Student: The target is a PqqD family protein from an unclassified Sphingomonas: MTITDDMMISQTGNALSTEIDGEAVLIGLETGRYFGLDSIGTEIWRRIEQPCRLDRLCTDLAEAFEGDPAMITAETRAFLALLVERDLARAA

The starting minibinder is: MSERERIRERLKDPEFLRAVARNVLREARKVRAPDEIRITARTPEGNRLPVTVDRLFRFFLRAAQ

Backbone model:
């Protein structure tokens, strides 16, 4: 599935999660696979606890993190696509 | 109920989940693979727990402090 700027992104609820020293560890309930996030991935995970537009999410992250906004946007989209592929997030 | 299902249900307990997750991260850090890895973690009781860890993602950017 291709994720577009107007889509709402949210957690599916198909994973358990916890944070160890500010970094999330996710466990897919269907697969039993563990997924570790760094601090930035953890922040993105927190921000999609409730549905959020992709374009708004990327804008907010570019303001929150140091770096090239285009790179932040590209990395965020790639990460979200992986979460959707793993059924950890949904895009509607 | 299988042992796998029993462990899955216990993971819903926040304290158990954190203990297992901490051990999984410690074991995963010993492996320098960028892709999916298979490790043996341990429950708080010391029981072996084989886990599959998907690729850890790293962003090139640092969080603002």
């Amino acid at each position: 599935m291709t994720i577009t700027d107007d889509m709402m992104i949210s957690q599916t609820g198909n994973a358990l999660s916890t944070e160890i020293d500010g970094e999330a560890v996710l466990i897919g309930l269907e697969t039993g696979r563990y997924f570790g996030l760094d601090s930035i991935g953890t922040e993105i995970w927190r921000r999609i606890e409730q549905p959020c537009r992709l374009d708004r999410l990327c804008t907010d992250l570019a303001e929150a993190f140091e770096g090239d906004p285009a790179m932040i946007t590209a990395e965020t989209r790639a990460f979200l696509a992986l979460l959707v592929e793993r059924d950890l997030a949904r895009a509607a | 109920m299988s042992e796998r299902e029993r462990i899955r249900e216990r993971l819903k307990d926040p304290e158990f989940l954190r203990a297992v997750a901490r051990n999984v991260l410690r074991e995963a850090r010993k492996v320098r693979a960028p892709d999916e890895i298979r490790i043996t973690a341990r429950t708080p009781e010391g029981n072996r727990l084989p886990v599959t860890v998907d690729r850890l993602f790293r962003f090139f950017l640092r969080a603002a402090q």

Tutor: Every structure and binding effect discussed here is a computational prediction, not a measurement.

Student: What about serine in place of the binder's Phe57, phenylalanine in place of Leu61 and glutamate in place of Ala63?

Tutor: In this loop, Phe57 grazes the target, Leu61 touches target Gly67 and Ile72, and Ala63 meets target Phe65. The variant is predicted to improve binding and becomes the baseline. Ser57 hydrogen-bonds to target Asp38, while Phe61 reaches Ile40, Phe65, Ile72 and Glu75, plausibly filling a largely hydrophobic patch better.

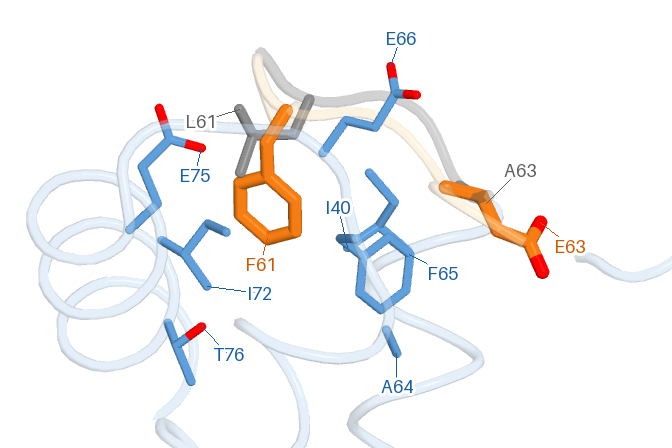
Phenylalanine in place of Leu61 and glutamate in place of Ala63 near target Ile40, Phe65 and Ile72, with old side chains gray, new ones orange and target residues blue. Dashes in these pictures mark polar contacts in a single prediction; some don't hold up in repeat predictions, and the text doesn't count them.

Student: Glutamate in place of Asp54?

Tutor: This second-strand residue forms salt bridges with target Arg33 and Arg86. The change is predicted to be neutral and is not kept. The longer acid makes the same bridges.

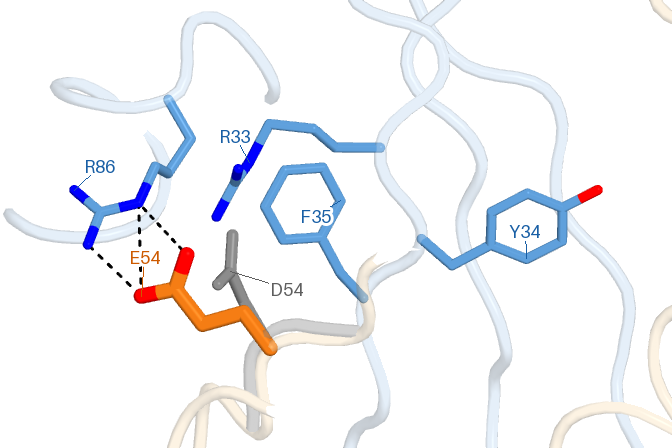
Glutamate in place of Asp54, beside target Arg33 and Arg86.

Student: Arginine in place of both Leu56 and Phe59, with phenylalanine in place of Ser57?

Tutor: Leu56 lies against target Phe35 and Leu37, Phe59 against Ile40, Ile44 and Phe79, and Ser57 bonds to Asp38. The predicted effect is negative. The binder shifts, and although Phe57 finds hydrophobic partners, Arg59 has no stable contact and Arg56 approaches target Arg33 and Arg86, probably meeting repulsion.

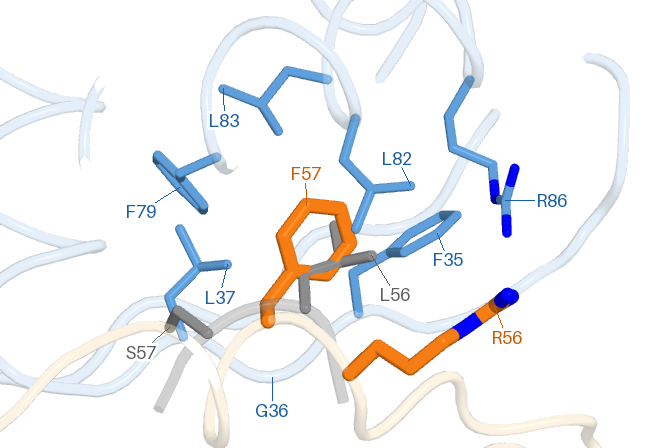
Phenylalanine in place of Ser57 and arginine in place of Leu56, near target Phe35, Phe79 and Arg86.

Student: Leucine in place of Arg22, Thr52 and Arg62?

Tutor: Arg22 touches target Ile20, while the backbones of Thr52 and Arg62 pair with target Tyr34 and Glu66. This is expected to be a much weaker binder. Leu62 loses its backbone bond and nearby helix contacts with target Ile20 thin out, so both regions may contribute.

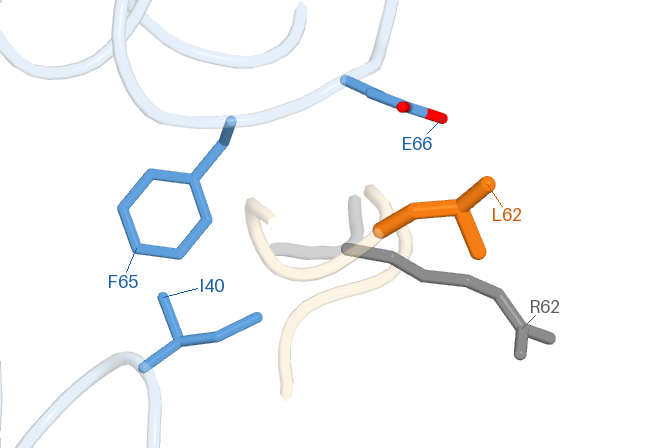
Leucine in place of Arg62, near target Phe65 and Glu66.

Student: Arginine in place of Leu17, and valine in place of Thr52?

Tutor: Leu17, in the second helix, touches target Thr18, and Thr52 meets Arg33 and Tyr34. The pair is predicted to be neutral, so the baseline stays. Arg17 adds target Leu16, Ile27 and a hydrogen bond to Ser17's backbone, but binder Lys12 slips off target Leu16, perhaps offsetting that.

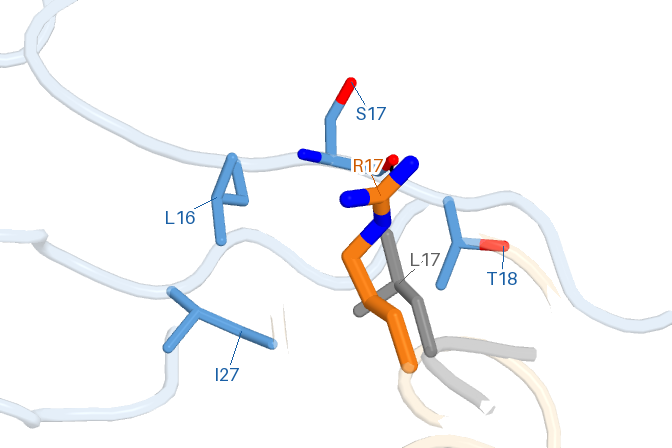
Arginine in place of Leu17, by target Leu16, Ser17, Thr18 and Ile27.

Student: Arginine in place of both Leu17 and Ser57, with glutamate in place of Asp54?

Tutor: The old residues contact target Thr18, Asp38 and the two arginines, respectively. The combination is predicted to be beneficial and becomes the baseline. Arg17 again spreads along the target strand, Glu54 keeps both bridges, and Arg57 lies against target Glu75 and Phe79. The other two substitutions have appeared in neutral variants, which hints at Arg57 without isolating it.

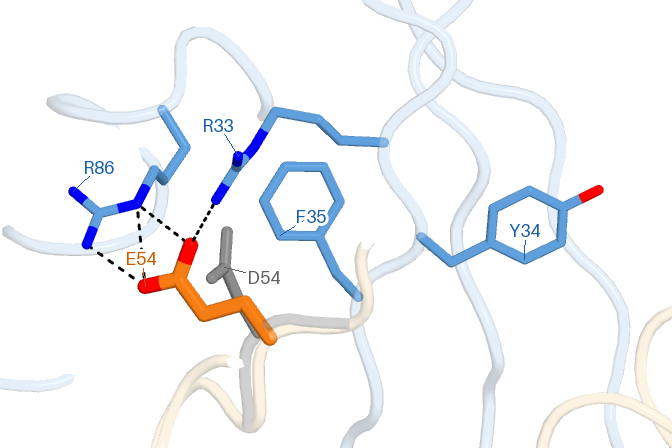
Glutamate in place of Asp54, with target Arg33, Phe35 and Arg86.

Student: Lysine in place of Leu49, and methionine in place of Arg58?

Tutor: Strand residue Leu49 only brushes target Tyr34, as loop residue Arg58 does Asp38. The predicted effect is strongly negative. Lys49 now rests on Tyr34 and Met58 remains marginal, so the contacts do not explain it.

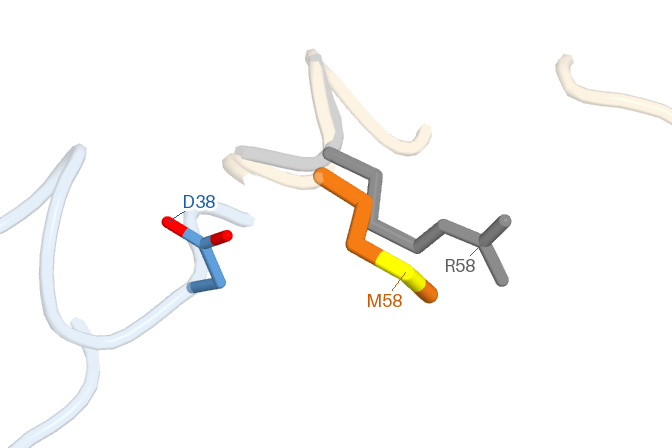
Methionine in place of Arg58, near target Asp38.

Student: Valine in place of Arg17, and lysine in place of Arg58?

Tutor: Arg17 spans target Leu16 through Thr18 and Ile27, while Arg58 skims Asp38. These are predicted to impair binding greatly. Lys58 stays peripheral, and Val17 retains only Thr18, so its shorter reach may contribute.

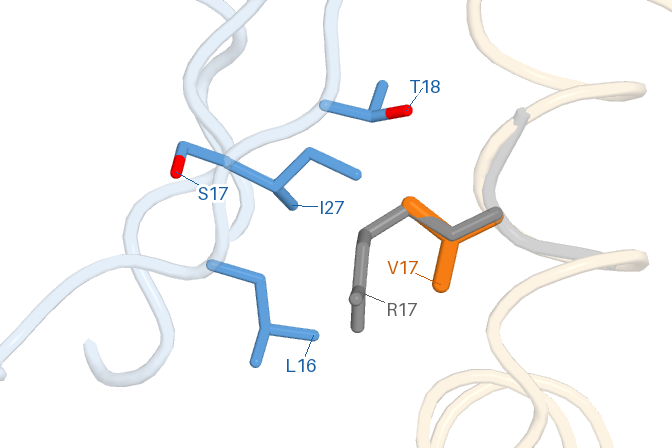
Valine in place of Arg17, by target Leu16, Thr18 and Ile27.

Student: Glutamate in place of Lys12?

Tutor: This first-helix lysine hardly reaches target Leu16. The reversal is predicted to be neutral and is dropped. Glu12 does touch Leu16, but charge seems unimportant beside that nonpolar partner.

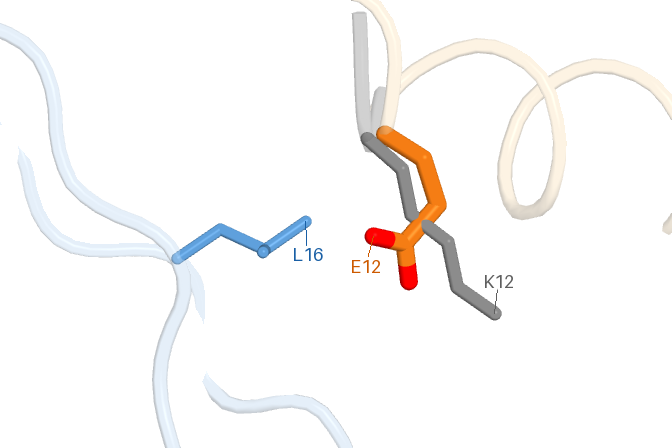
Glutamate in place of Lys12, near target Leu16.

Student: That substitution again, with tryptophan in place of Leu56 and phenylalanine in place of Arg57?

Tutor: Lys12 is marginal, Leu56 touches target Phe35 and Leu37 and pairs with Gly36, and Arg57 meets Glu75 and Phe79. The set is predicted to be deleterious. Phe57 finds target Phe79 and Leu82, but Trp56 loses leucine's contacts, suggesting it is too bulky.

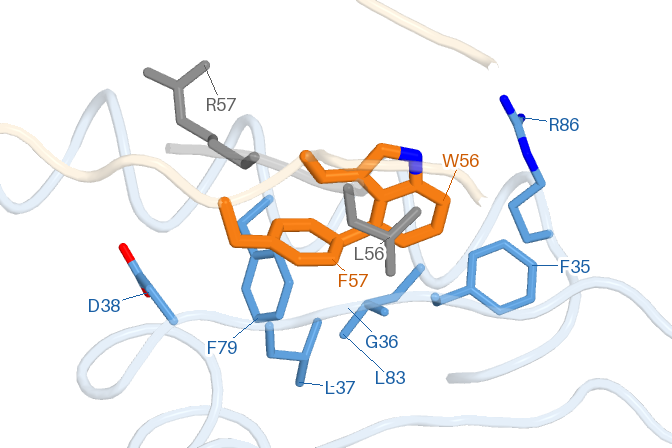
Tryptophan in place of Leu56 and phenylalanine in place of Arg57, near target Phe35, Leu37 and Phe79.

Student: Leucine in place of Arg22, histidine in place of Arg57 and tyrosine in place of Gln65?

Tutor: Arg22 touches target Ile20, Arg57 meets Glu75 and Phe79, and terminal Gln65 grazes Glu66. A weaker binder is expected. His57 keeps only Phe79, Tyr65 finds no lasting partner, and binder Ala21 again leaves target Ile20. Any of these could matter.

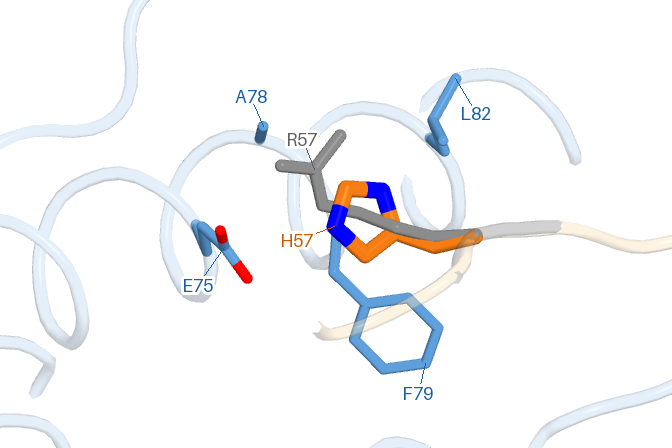
Histidine in place of Arg57, by target Glu75 and Phe79.

Student: Glutamate in place of Leu56, alanine in place of Phe60 and leucine in place of Gln65?

Tutor: Leu56 lies on target Phe35 and Leu37, Phe60's backbone bonds to Glu75, and Gln65 skims Glu66. The variant is predicted to impair binding. Ala60 keeps its bond and Leu65 touches Glu66, but Glu56 brings negative charge into hydrophobic surroundings near target Asp38, a likely penalty.

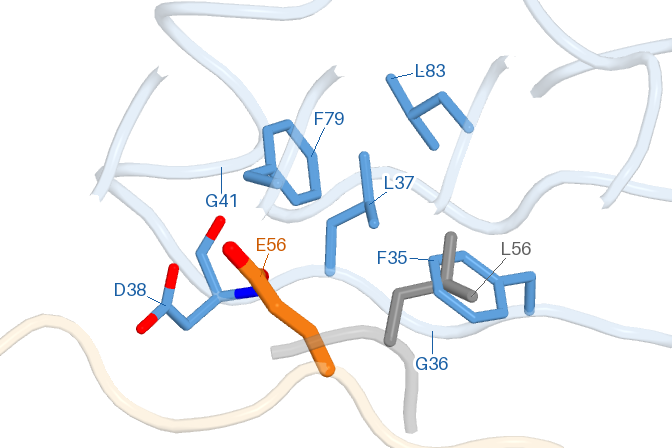
Glutamate in place of Leu56, near target Leu37, Asp38 and Phe79.

Student: Methionine in place of both Val53 and Arg57, with alanine in place of Glu54?

Tutor: Val53 touches target Tyr34, Arg57 meets Glu75 and Phe79, and Glu54 bridges both arginines. The predicted effect is neutral, leaving the baseline unchanged. Ala54 loses the bridges but keeps the backbone pairing, and Met57 adds target Ala78 and Leu82. Either the bridges are dispensable or new packing compensates.

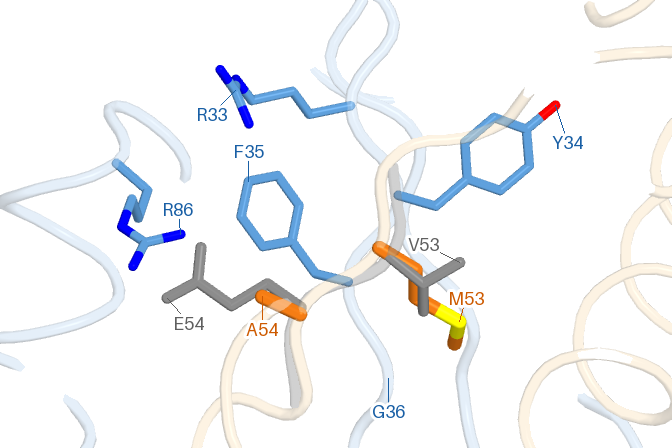
Alanine in place of Glu54 and methionine in place of Val53, by target Arg33, Tyr34 and Arg86.

Student: Proline in place of Arg17?

Tutor: Arg17 lies along target Leu16, Thr18 and Ile27 and bonds to Ser17. Proline is predicted to be severely deleterious. No reliable bound arrangement emerges, perhaps because proline disturbs the helix while removing those contacts.

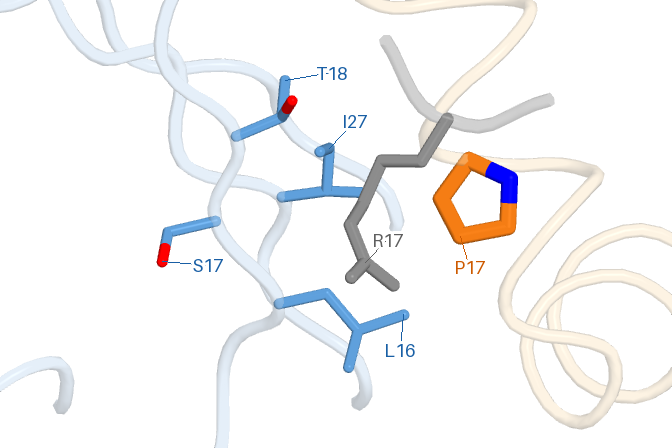
Proline in place of Arg17, with target Leu16, Ser17 and Thr18.

Student: Glutamate in place of Arg17?

Tutor: Those same arginine contacts are at stake. The predicted effect is strongly negative. Glu17 still touches target Leu16 and Ile27 but bonds to Thr18 instead of Ser17's backbone. Negative charge may suit this acid-rich stretch of the target poorly.

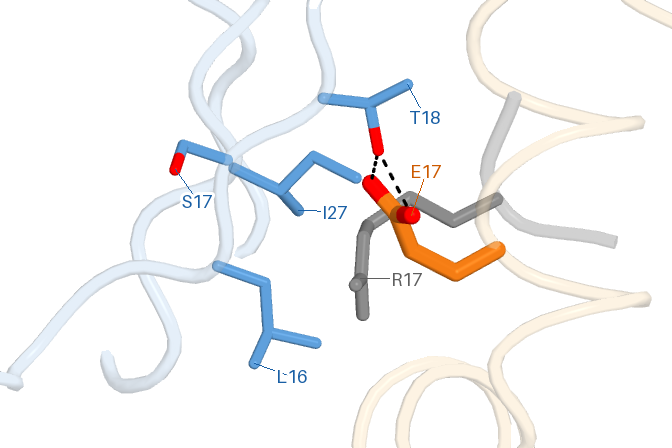
Glutamate in place of Arg17, by target Ser17, Thr18 and Ile27.

Student: Methionine in place of Arg8, and leucine in place of Arg58?

Tutor: Arg8, in the first helix, has no stable contact, and Arg58 only brushes target Asp38. The pair is predicted to improve binding and becomes the baseline. Met8 settles on target Ile27 and Leu29, while Leu58 reaches Ile40, Glu75 and Phe79 and bonds to Asp38 through its backbone. Both plausibly bury hydrophobic surface, although methionine at 58 made no such contacts earlier.

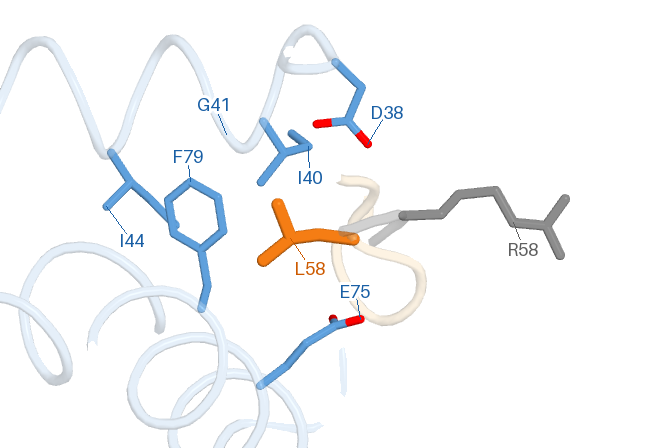
Leucine in place of Arg58, near target Asp38, Ile40 and Phe79.

Student: Glutamate in place of Arg18, threonine in place of Val20 and valine in place of Glu54?

Tutor: Arg18 bonds to target Glu19's backbone, Val20 touches Tyr34, and Glu54 bridges both arginines. This is expected to be a weaker binder. All those contacts fade or vanish. Since Ala54 was tolerated in another combination, the helix substitutions may share the cost.

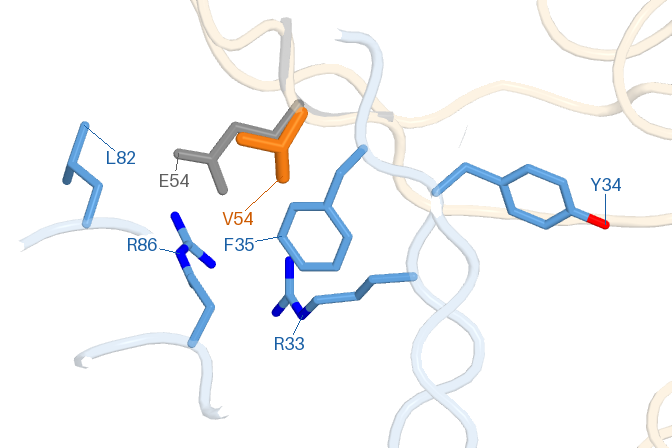
Valine in place of Glu54, by target Arg33, Phe35 and Arg86.

Student: Valine in place of Ile37?

Tutor: This first-strand residue has no stable target contact. The substitution is predicted to be beneficial and is kept. Valine makes none either, so the contacts offer no explanation.

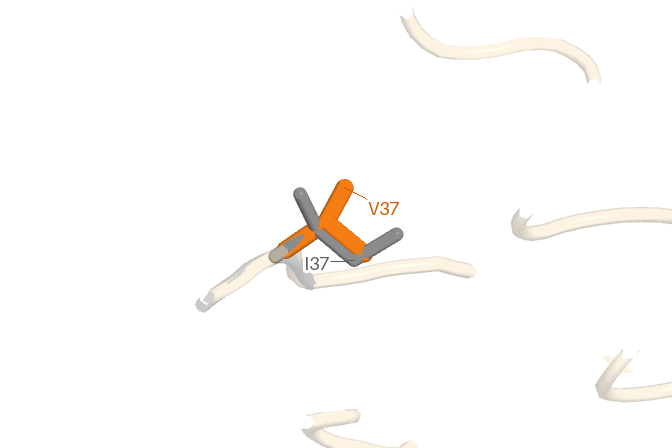
Valine in place of Ile37, with no target residue close enough to draw.

Student: Which design is best overall?

Tutor: That last variant, predicted to bind far better than the start, with a confidently modelled interface: MSERERIMERLKDPEFRRAVARNVLREARKVRAPDEVRITARTPEGNRLPVTVERLRLFFFREAQ

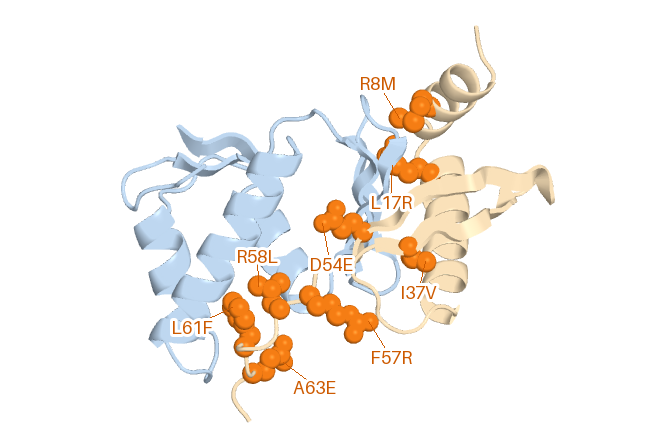
The final complex, target pale blue and binder pale orange, with side chains changed from the start as orange spheres.

Student: What does this target want from a binder?

Tutor: The predictions favor a binder strand whose positions 52, 54 and 56 pair with the backbone of target Tyr34, Gly36 and Asp38. An acid at 54 complements target Arg33 and Arg86 but may be optional. They favor leucine at 56 and 58 and phenylalanine at 61, covering the hydrophobic surface around target Leu37, Ile40, Phe65 and Phe79. In the binder's helices, they favor methionine at 8 and arginine at 17 near target Ile27, with nonpolar residues at 20, 21, 24 and 25 against target Ile20, Val25 and Tyr34.

They argue against proline or glutamate at 17 and, less firmly because other substitutions came along, against valine there, charge or great bulk at 56, and leucine at 22 or 62.